Scientist: One glutamate stands out on this bacterial heme-binding protein, projecting from a helix with nanobody loops gathered around it. The target sequence is: MMTLTLEQARRAVDCALELADTRYTQRPLSAAVCDAHGELLSFARMDNAKLLTIELTQRKARTSSRLGCTTQAFLQRLQKESLDISYFADPRFTALPGGVPILHNGKCLGAVAVGGLSAQEDHDAAMAVAECLLKEIAE

The starting nanobody, numbered sequentially along its chain, is: QVQLVESGGGLVQAGGSLRLSCAASGIKVSRYNMAWYRQDPGKQRALVARITIFDDIKYDDSVKGRFTISRDNAKNTVHLQMNSLKPEDTAVYYCNAYTFATKGEYWGQGTQVTVSS

Here is the predicted structure of the unmutated complex.
Amino acid sequence: MMTLTLEQARRAVDCALELADTRYTQRPLSAAVCDAHGELLSFARMDNAKLLTIELTQRKARTSSRLGCTTQAFLQRLQKESLDISYFADPRFTALPGGVPILHNGKCLGAVAVGGLSAQEDHDAAMAVAECLLKEIAE
Amino acid sequence: QVQLVESGGGLVQAGGSLRLSCAASGIKVSRYNMAWYRQDPGKQRALVARITIFDDIKYDDSVKGRFTISRDNAKNTVHLQMNSLKPEDTAVYYCNAYTFATKGEYWGQGTQVTVSS
């Protein structure tokens, strides 16, 4: 059964750091990758990244992995259906955009997340990191 | 041990073409920002073309439309197709691999390109 490896998770975090350098003018960010259970595999915080992003980025990855959707989509669902996040019975969930699931052959292998940019930029960056990881898996 | 080995340089008449190749070992070109730099005598190396790990491409203004950078992940090579060559393109050309995440940087030994009028 296919699972994300530590090596793949570390490469995905490095991909996020490259993205900060190439597309976001080295604005400081945090990146997290978790497994299919929502448990952390790898995390990095750039120098001067906001301390808030340490926990929040990991929660974005956890939430996205366990729900199988982006945290942006989760936020939209909570708003549209008038749901409270506490109804999901996980105190480590967040609906802040920036979490993206790794979907491969109809299965969620885990998730990647970015924190420290704007909400939309965190989402866009996490999407690019997810693409980078999926490309490596296909190799 | 990481090596970048350039080939394909040489002497060519103005208006001609050359294709530079950079063969990498010890790294995967898909995981590095890859670039070609040139060096004129007494000057610092200058960026000619770069392709990031996200396939974002940048060219120096003087070569736009004439040069094309490409990456072949399967062969682990990077290429610079140089068309419509001019005498001012004469320089030593270097392959470069760089990643911000680890501050890893590698250079090839360079290949001479000479464009005669």

What surrounds that glutamate?

Colleague: It is the target's E18, and it hydrogen-bonds to the binder's N33 and T99 and to the backbone of F100 and A101. Nearby on the target are the nonpolar C15, L17 and L19, the acidic D14 and D21, and the basic R11 and R23. All the structures and binding effects here are computed, not measured.

Scientist: The binder's D56, in CDR2, forms a salt bridge with the target's R23. Is D56→L a predicted upgrade or downgrade?

Colleague: A large downgrade, with no reliable bound structure. Leucine cannot pair with arginine, so losing the salt bridge is a likely cause. D56 stays.

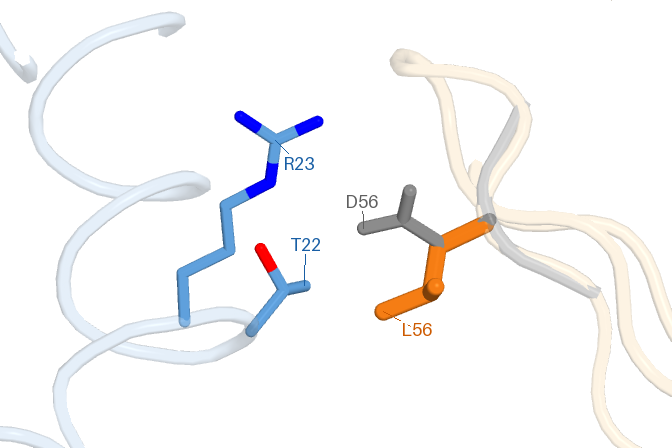
D56→L laid onto the earlier design's pose near T22 and R23, with the old side chain gray, the new one orange and target residues blue. The close-ups each come from a single predicted structure, whose polar contacts are dashed; some don't hold up in repeat predictions, and the text doesn't count them.

Scientist: In CDR3, the binder's T102 only grazes the target's D14. Does T102→R reduce predicted affinity?

Colleague: No, it seems to increase. R102 lies against D14 and forms a salt bridge with it, probably because arginine has both the reach and the complementary charge. This variant becomes the running best.

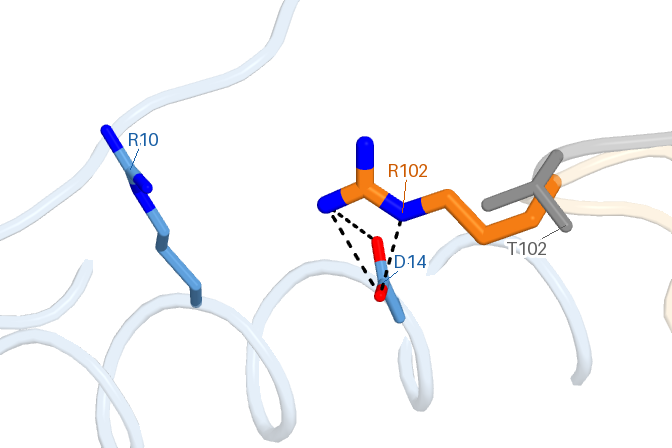
T102→R with the target's R10 and D14.

Scientist: The binder's R31, in CDR1, rests against the target's R11 despite their like charges, and currently pairs with the target's E139. Should I expect R31→L to boost binding?

Colleague: No, expect a decline. Leucine hardly reaches R11 and loses the salt bridge. The binder's D55 gains one with the target's K135, but packing is lost between binder F100 and target L17, and between binder R102 and target D14. Arginine's contacts apparently outweigh the repulsion, so R31 stays.

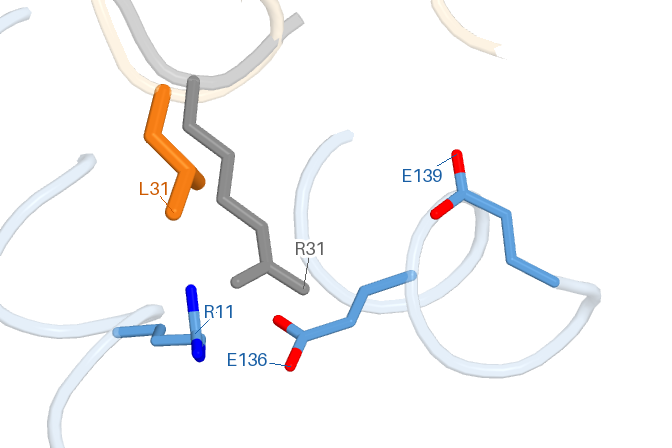
R31→L with the target's R11, E136 and E139.

Scientist: The binder's I57, in CDR2, makes no lasting contact with the target. Is I57→T an upgrade or a downgrade?

Colleague: Neither; the prediction is a sideways move. Threonine makes no lasting contact either, which probably explains it, although the binder's R31 picks up a salt bridge with the target's E136. The running best is unchanged.

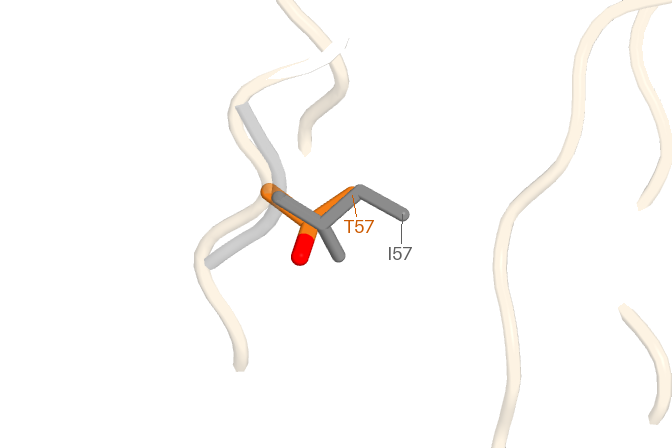
I57→T, with no target residue close enough to be drawn.

Scientist: The binder's R102 packs and pairs with the target's D14. Does R102→S reduce affinity?

Colleague: Yes, predicted affinity decreases. Serine has no stable hold on the target, presumably being too short and lacking the charge to engage D14. R102 stays.

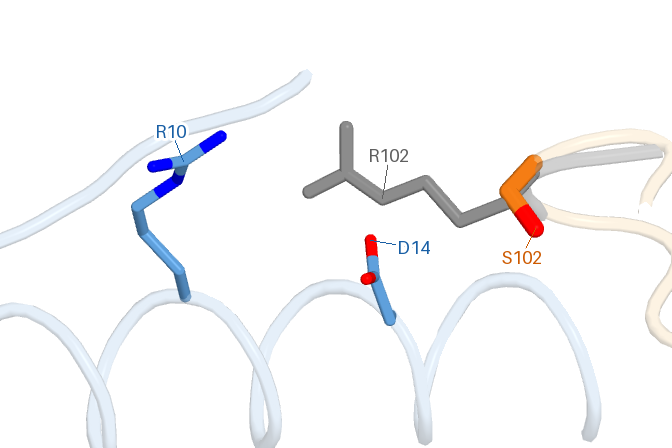
R102→S with the target's R10 and D14.

Scientist: The binder's F54, in CDR2, covers the target's C15, E18, L19 and R23. Its F100, in CDR3, lies against L17, D21, Q26 and M46, with a backbone bond to E18. Should I expect F54→G with F100→L to boost binding?

Colleague: No, expect a steep decline, with no dependable pose. Removing both aromatic rings probably sacrifices much buried surface, but this variant cannot apportion the blame. Both phenylalanines stay.

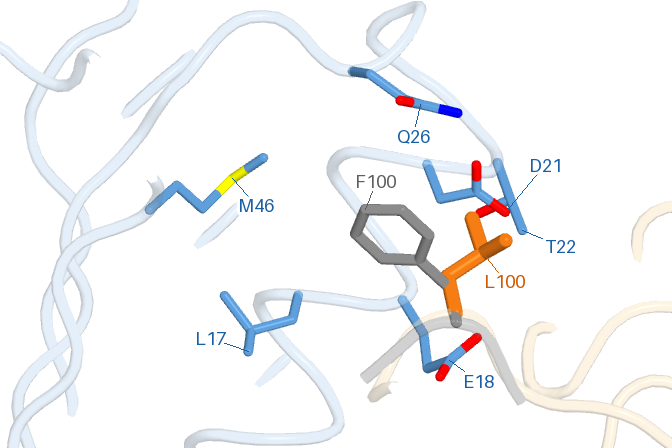
F100→L laid onto the earlier design's pose near the target's L17, E18, D21, T22, Q26 and M46.

Scientist: The binder's N33, in CDR1, hydrogen-bonds to the target's E18, while G104, in CDR3, has no regular target contact. Is N33→V with G104→L an upgrade or a downgrade?

Colleague: A predicted upgrade, and the new running best. V33 just brushes the target's E18 and T22, L104 makes no lasting contact, and the binder's A101 now packs against E18. The loops may settle more snugly, but neither mutation can be credited alone.

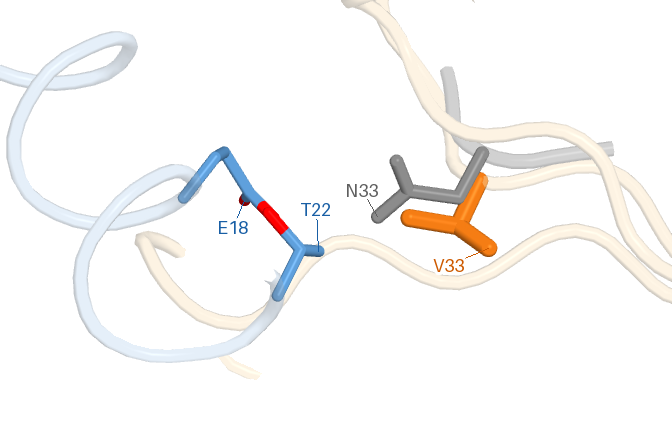
N33→V with the target's E18 and T22.

Scientist: The binder's T99, in CDR3, also hydrogen-bonds to the target's E18. Does T99→M reduce affinity?

Colleague: No, it seems to increase in the prediction. Methionine gives up the hydrogen bond and only skims E18, so the contacts don't explain the gain. M99 joins the running best.

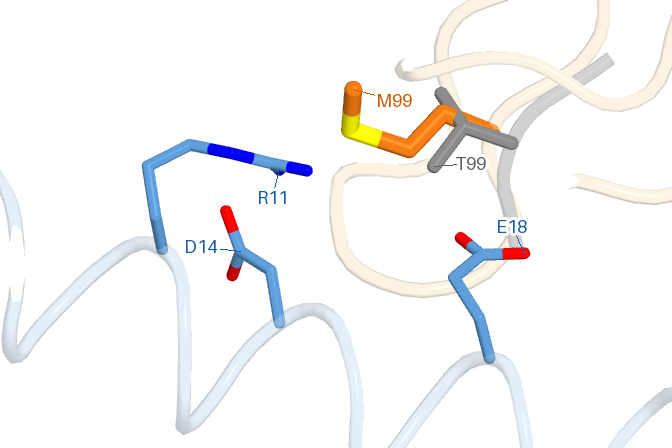
T99→M with the target's R11, D14 and E18.

Scientist: The binder's F100 still lies against the target's L17, D21, Q26 and M46. Its R102 pairs with D14, close to the target's positively charged R10. Should I expect F100→L with R102→S to boost binding?

Colleague: No, expect a sharp drop, and no trustworthy pose. R102→S alone was already unfavorable, and leucine may cover less surface than the ring, though its share is uncertain. Neither mutation is kept.

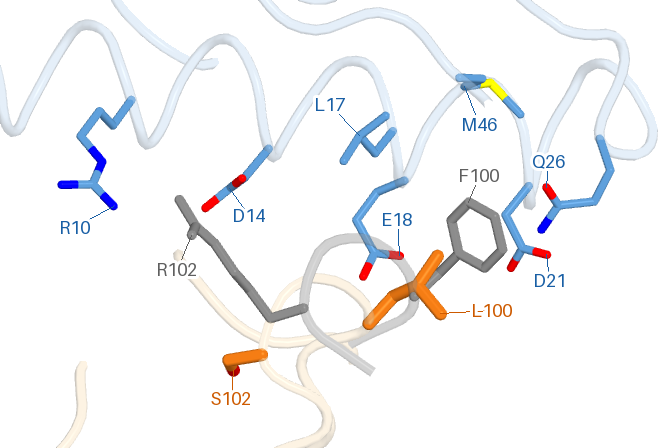
F100→L and R102→S with the target's R10, D14, L17, E18, D21, Q26 and M46.

Scientist: The binder's F54 spans the target's C15, E18, L19 and R23. Is F54→I an upgrade or a downgrade?

Colleague: A large predicted downgrade. Isoleucine keeps L19 and R23 but loses C15 and E18, and the binder's R31 loses its salt bridge with the target's E136. Being hydrophobic seems insufficient; the patch probably needs a broad, flat ring. F54 stays.

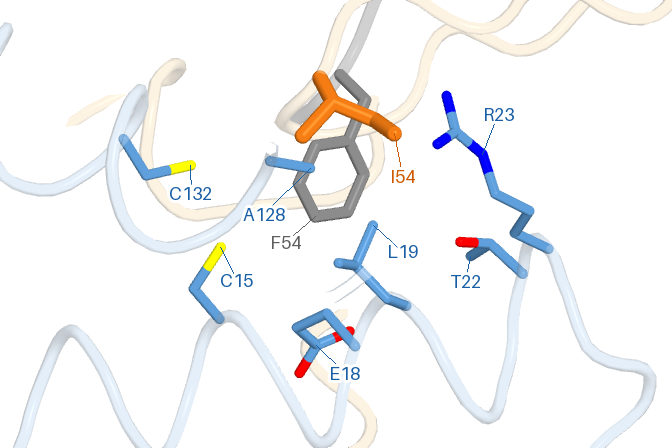
F54→I with the target's C15, E18, L19, T22, R23, A128 and C132.

Scientist: The binder's D56 pairs with the target's R23. Its A101, in CDR3, nestles against D14, L17 and E18, bonding to E18 through its backbone. Does D56→E with A101→K reduce affinity?

Colleague: Yes, predicted affinity falls sharply, and no convincing complex emerges. Glutamate keeps the charge but adds length, while lysine may crowd the helix. Either could be responsible, and both are dropped.

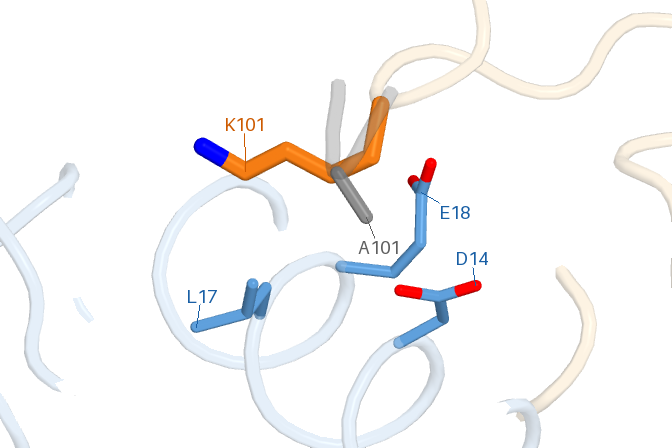
A101→K with the target's D14, L17 and E18.

Scientist: Should I expect a boost from A101→E alone, at that same spot against the target's D14, L17 and E18?

Colleague: No, expect a large decline, without a reliable pose. Glutamate brings negative charge beside two acidic residues. Since the lysine-containing variant also fares badly, limited room may matter as well. A101 stays.

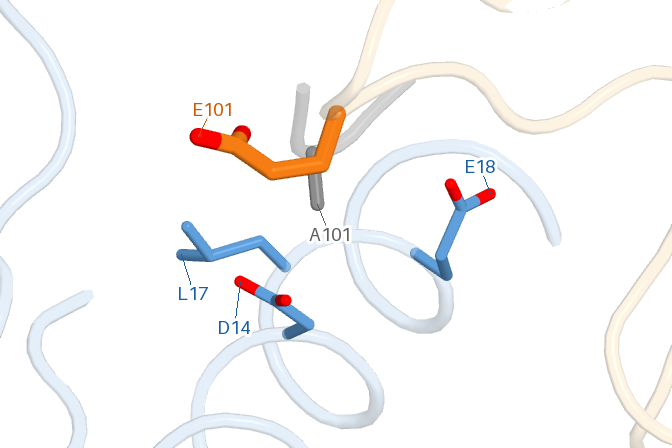
A101→E with the target's D14, L17 and E18.

Scientist: What about F54→G alone, removing the binder's ring from the target's C15, E18, L19 and R23? Upgrade or downgrade?

Colleague: A large predicted downgrade, with no credible bound structure. This mutation is damaging even with F100 intact. As with isoleucine, lost coverage of the helix is the likely reason, and glycine may also loosen the loop. F54 remains.

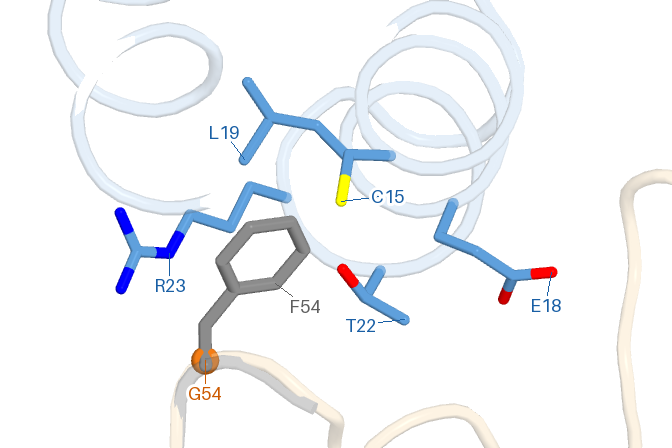
F54→G laid onto the earlier design's pose near the target's C15, E18, L19, T22 and R23.

Scientist: The binder's R102 pairs with the target's D14 but sits near its R10. Does R102→D reduce affinity?

Colleague: Yes, it is predicted to fall greatly, leaving no dependable pose. Aspartate might suit R10, but it probably repels D14. Arginine outperforms threonine, serine and aspartate here, suggesting D14 is the partner that matters. R102 stays.

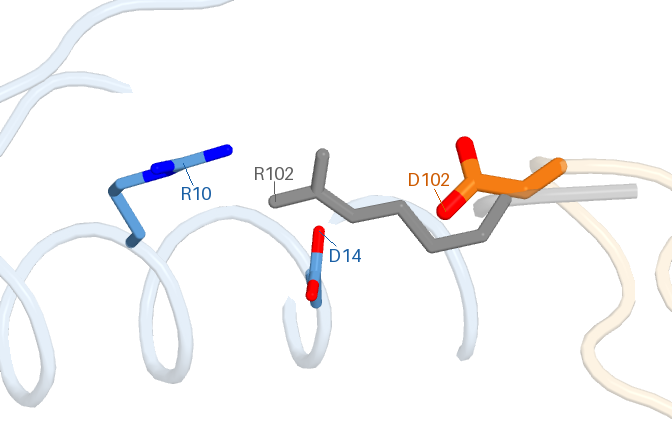
R102→D laid onto the earlier design's pose near the target's R10 and D14.

Scientist: The binder's F100 contacts the target's L17, D21, Q26 and M46, and its backbone bonds to E18. Should I expect F100→H to boost binding?

Colleague: No, expect a large decline. Histidine keeps the backbone bond, packs against E18 and D21, and even hydrogen-bonds to D21, but it loses L17, Q26 and M46. A large nonpolar ring apparently suits this patch better than a smaller polar one. F100 stays.

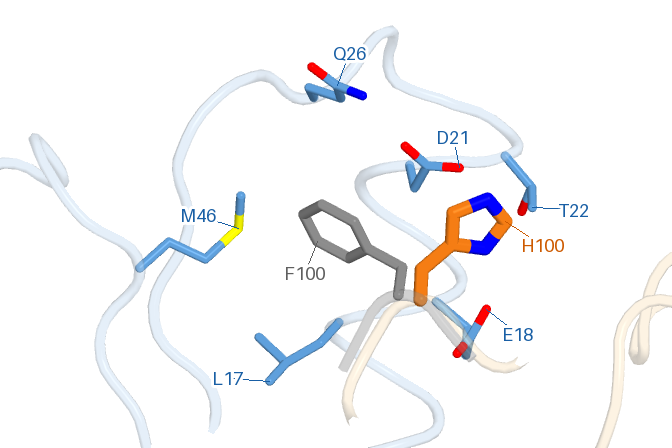
F100→H with the target's L17, E18, D21, T22, Q26 and M46.

Scientist: The binder's F54 covers the target's C15, E18, L19 and R23, and its D56 pairs with R23. Is F54→I with D56→Q an upgrade or a downgrade?

Colleague: A large predicted downgrade, with no trustworthy pose. F54→I is already very costly alone. Neutral glutamine cannot form the salt bridge, but its own effect is unresolved. Neither is carried forward.

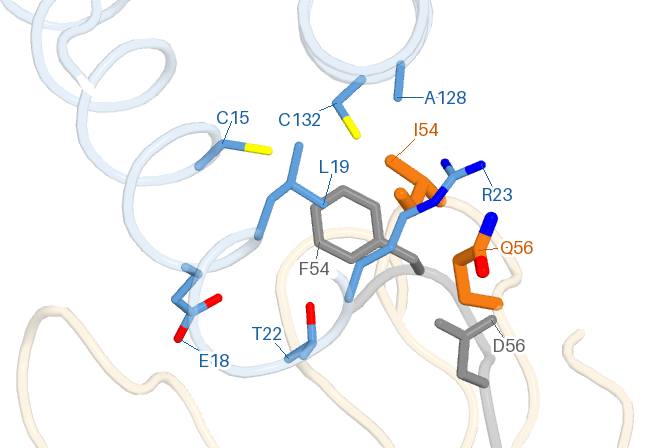
F54→I and D56→Q with the target's C15, E18, L19, T22, R23, A128 and C132.

Scientist: The binder's S30, in CDR1, has no persistent target contact. Does S30→N reduce affinity?

Colleague: No, predicted affinity seems steady. Asparagine finds no lasting partner either, so this looks like a swap of polar residues outside the interface. S30 stays.

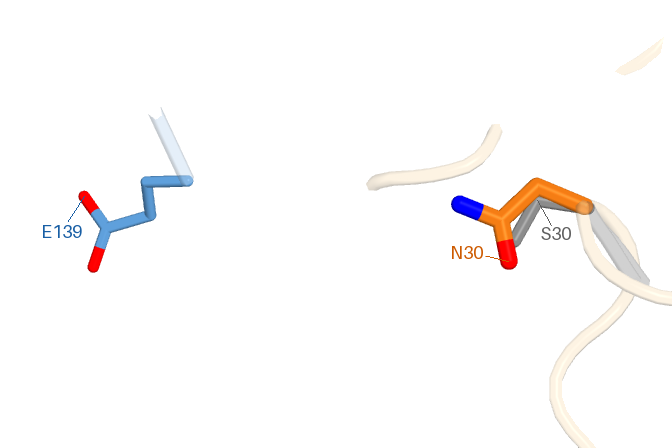
S30→N with the target's E139.

Scientist: Which design is best overall?

Colleague: The one carrying N33→V, T99→M, T102→R and G104→L. It is predicted to bind far better than the start, with a confidently modelled interface. Its sequence is: QVQLVESGGGLVQAGGSLRLSCAASGIKVSRYVMAWYRQDPGKQRALVARITIFDDIKYDDSVKGRFTISRDNAKNTVHLQMNSLKPEDTAVYYCNAYMFARKLEYWGQGTQVTVSS

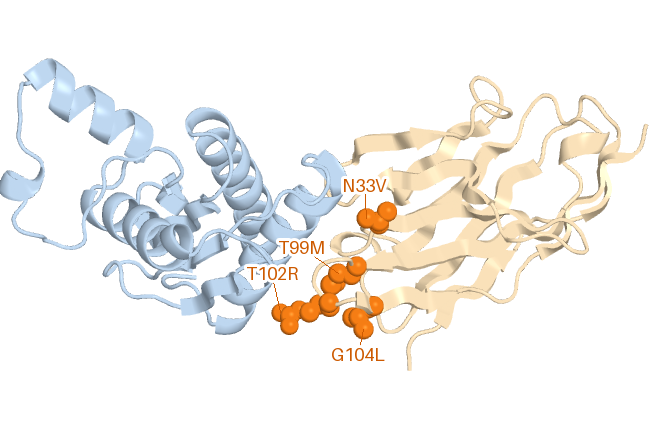
The whole final complex, with the target pale blue, the binder pale orange and side chains that differ from the start as orange spheres.

Scientist: So what does this target want from a binder?

Colleague: The predictions favor two phenylalanines flanking the target's E18: the binder's F54 over C15 and L19, and its F100 against L17, D21, Q26 and M46. They favor a small residue at binder position 101, where the backbone, like that of F100, bonds to E18. Side-chain hydrogen bonds to E18 from positions 33 and 99 appear dispensable, and the best design has nonpolar residues at both.

Around that core, they favor complementary charges: binder R102 with target D14, binder D56 with target R23, and binder R31 with target E136 or E139. The binder's K28 also pairs with E139 in the final model, and T52 and I53 add packing, though none of these three is varied. Positions 30 and 57 tolerate the swaps tried.

The predictions argue against shrinking either ring, making position 100 polar, putting acidic residues at 101 or 102, or trading the salt bridges at 31 and 56 for leucine.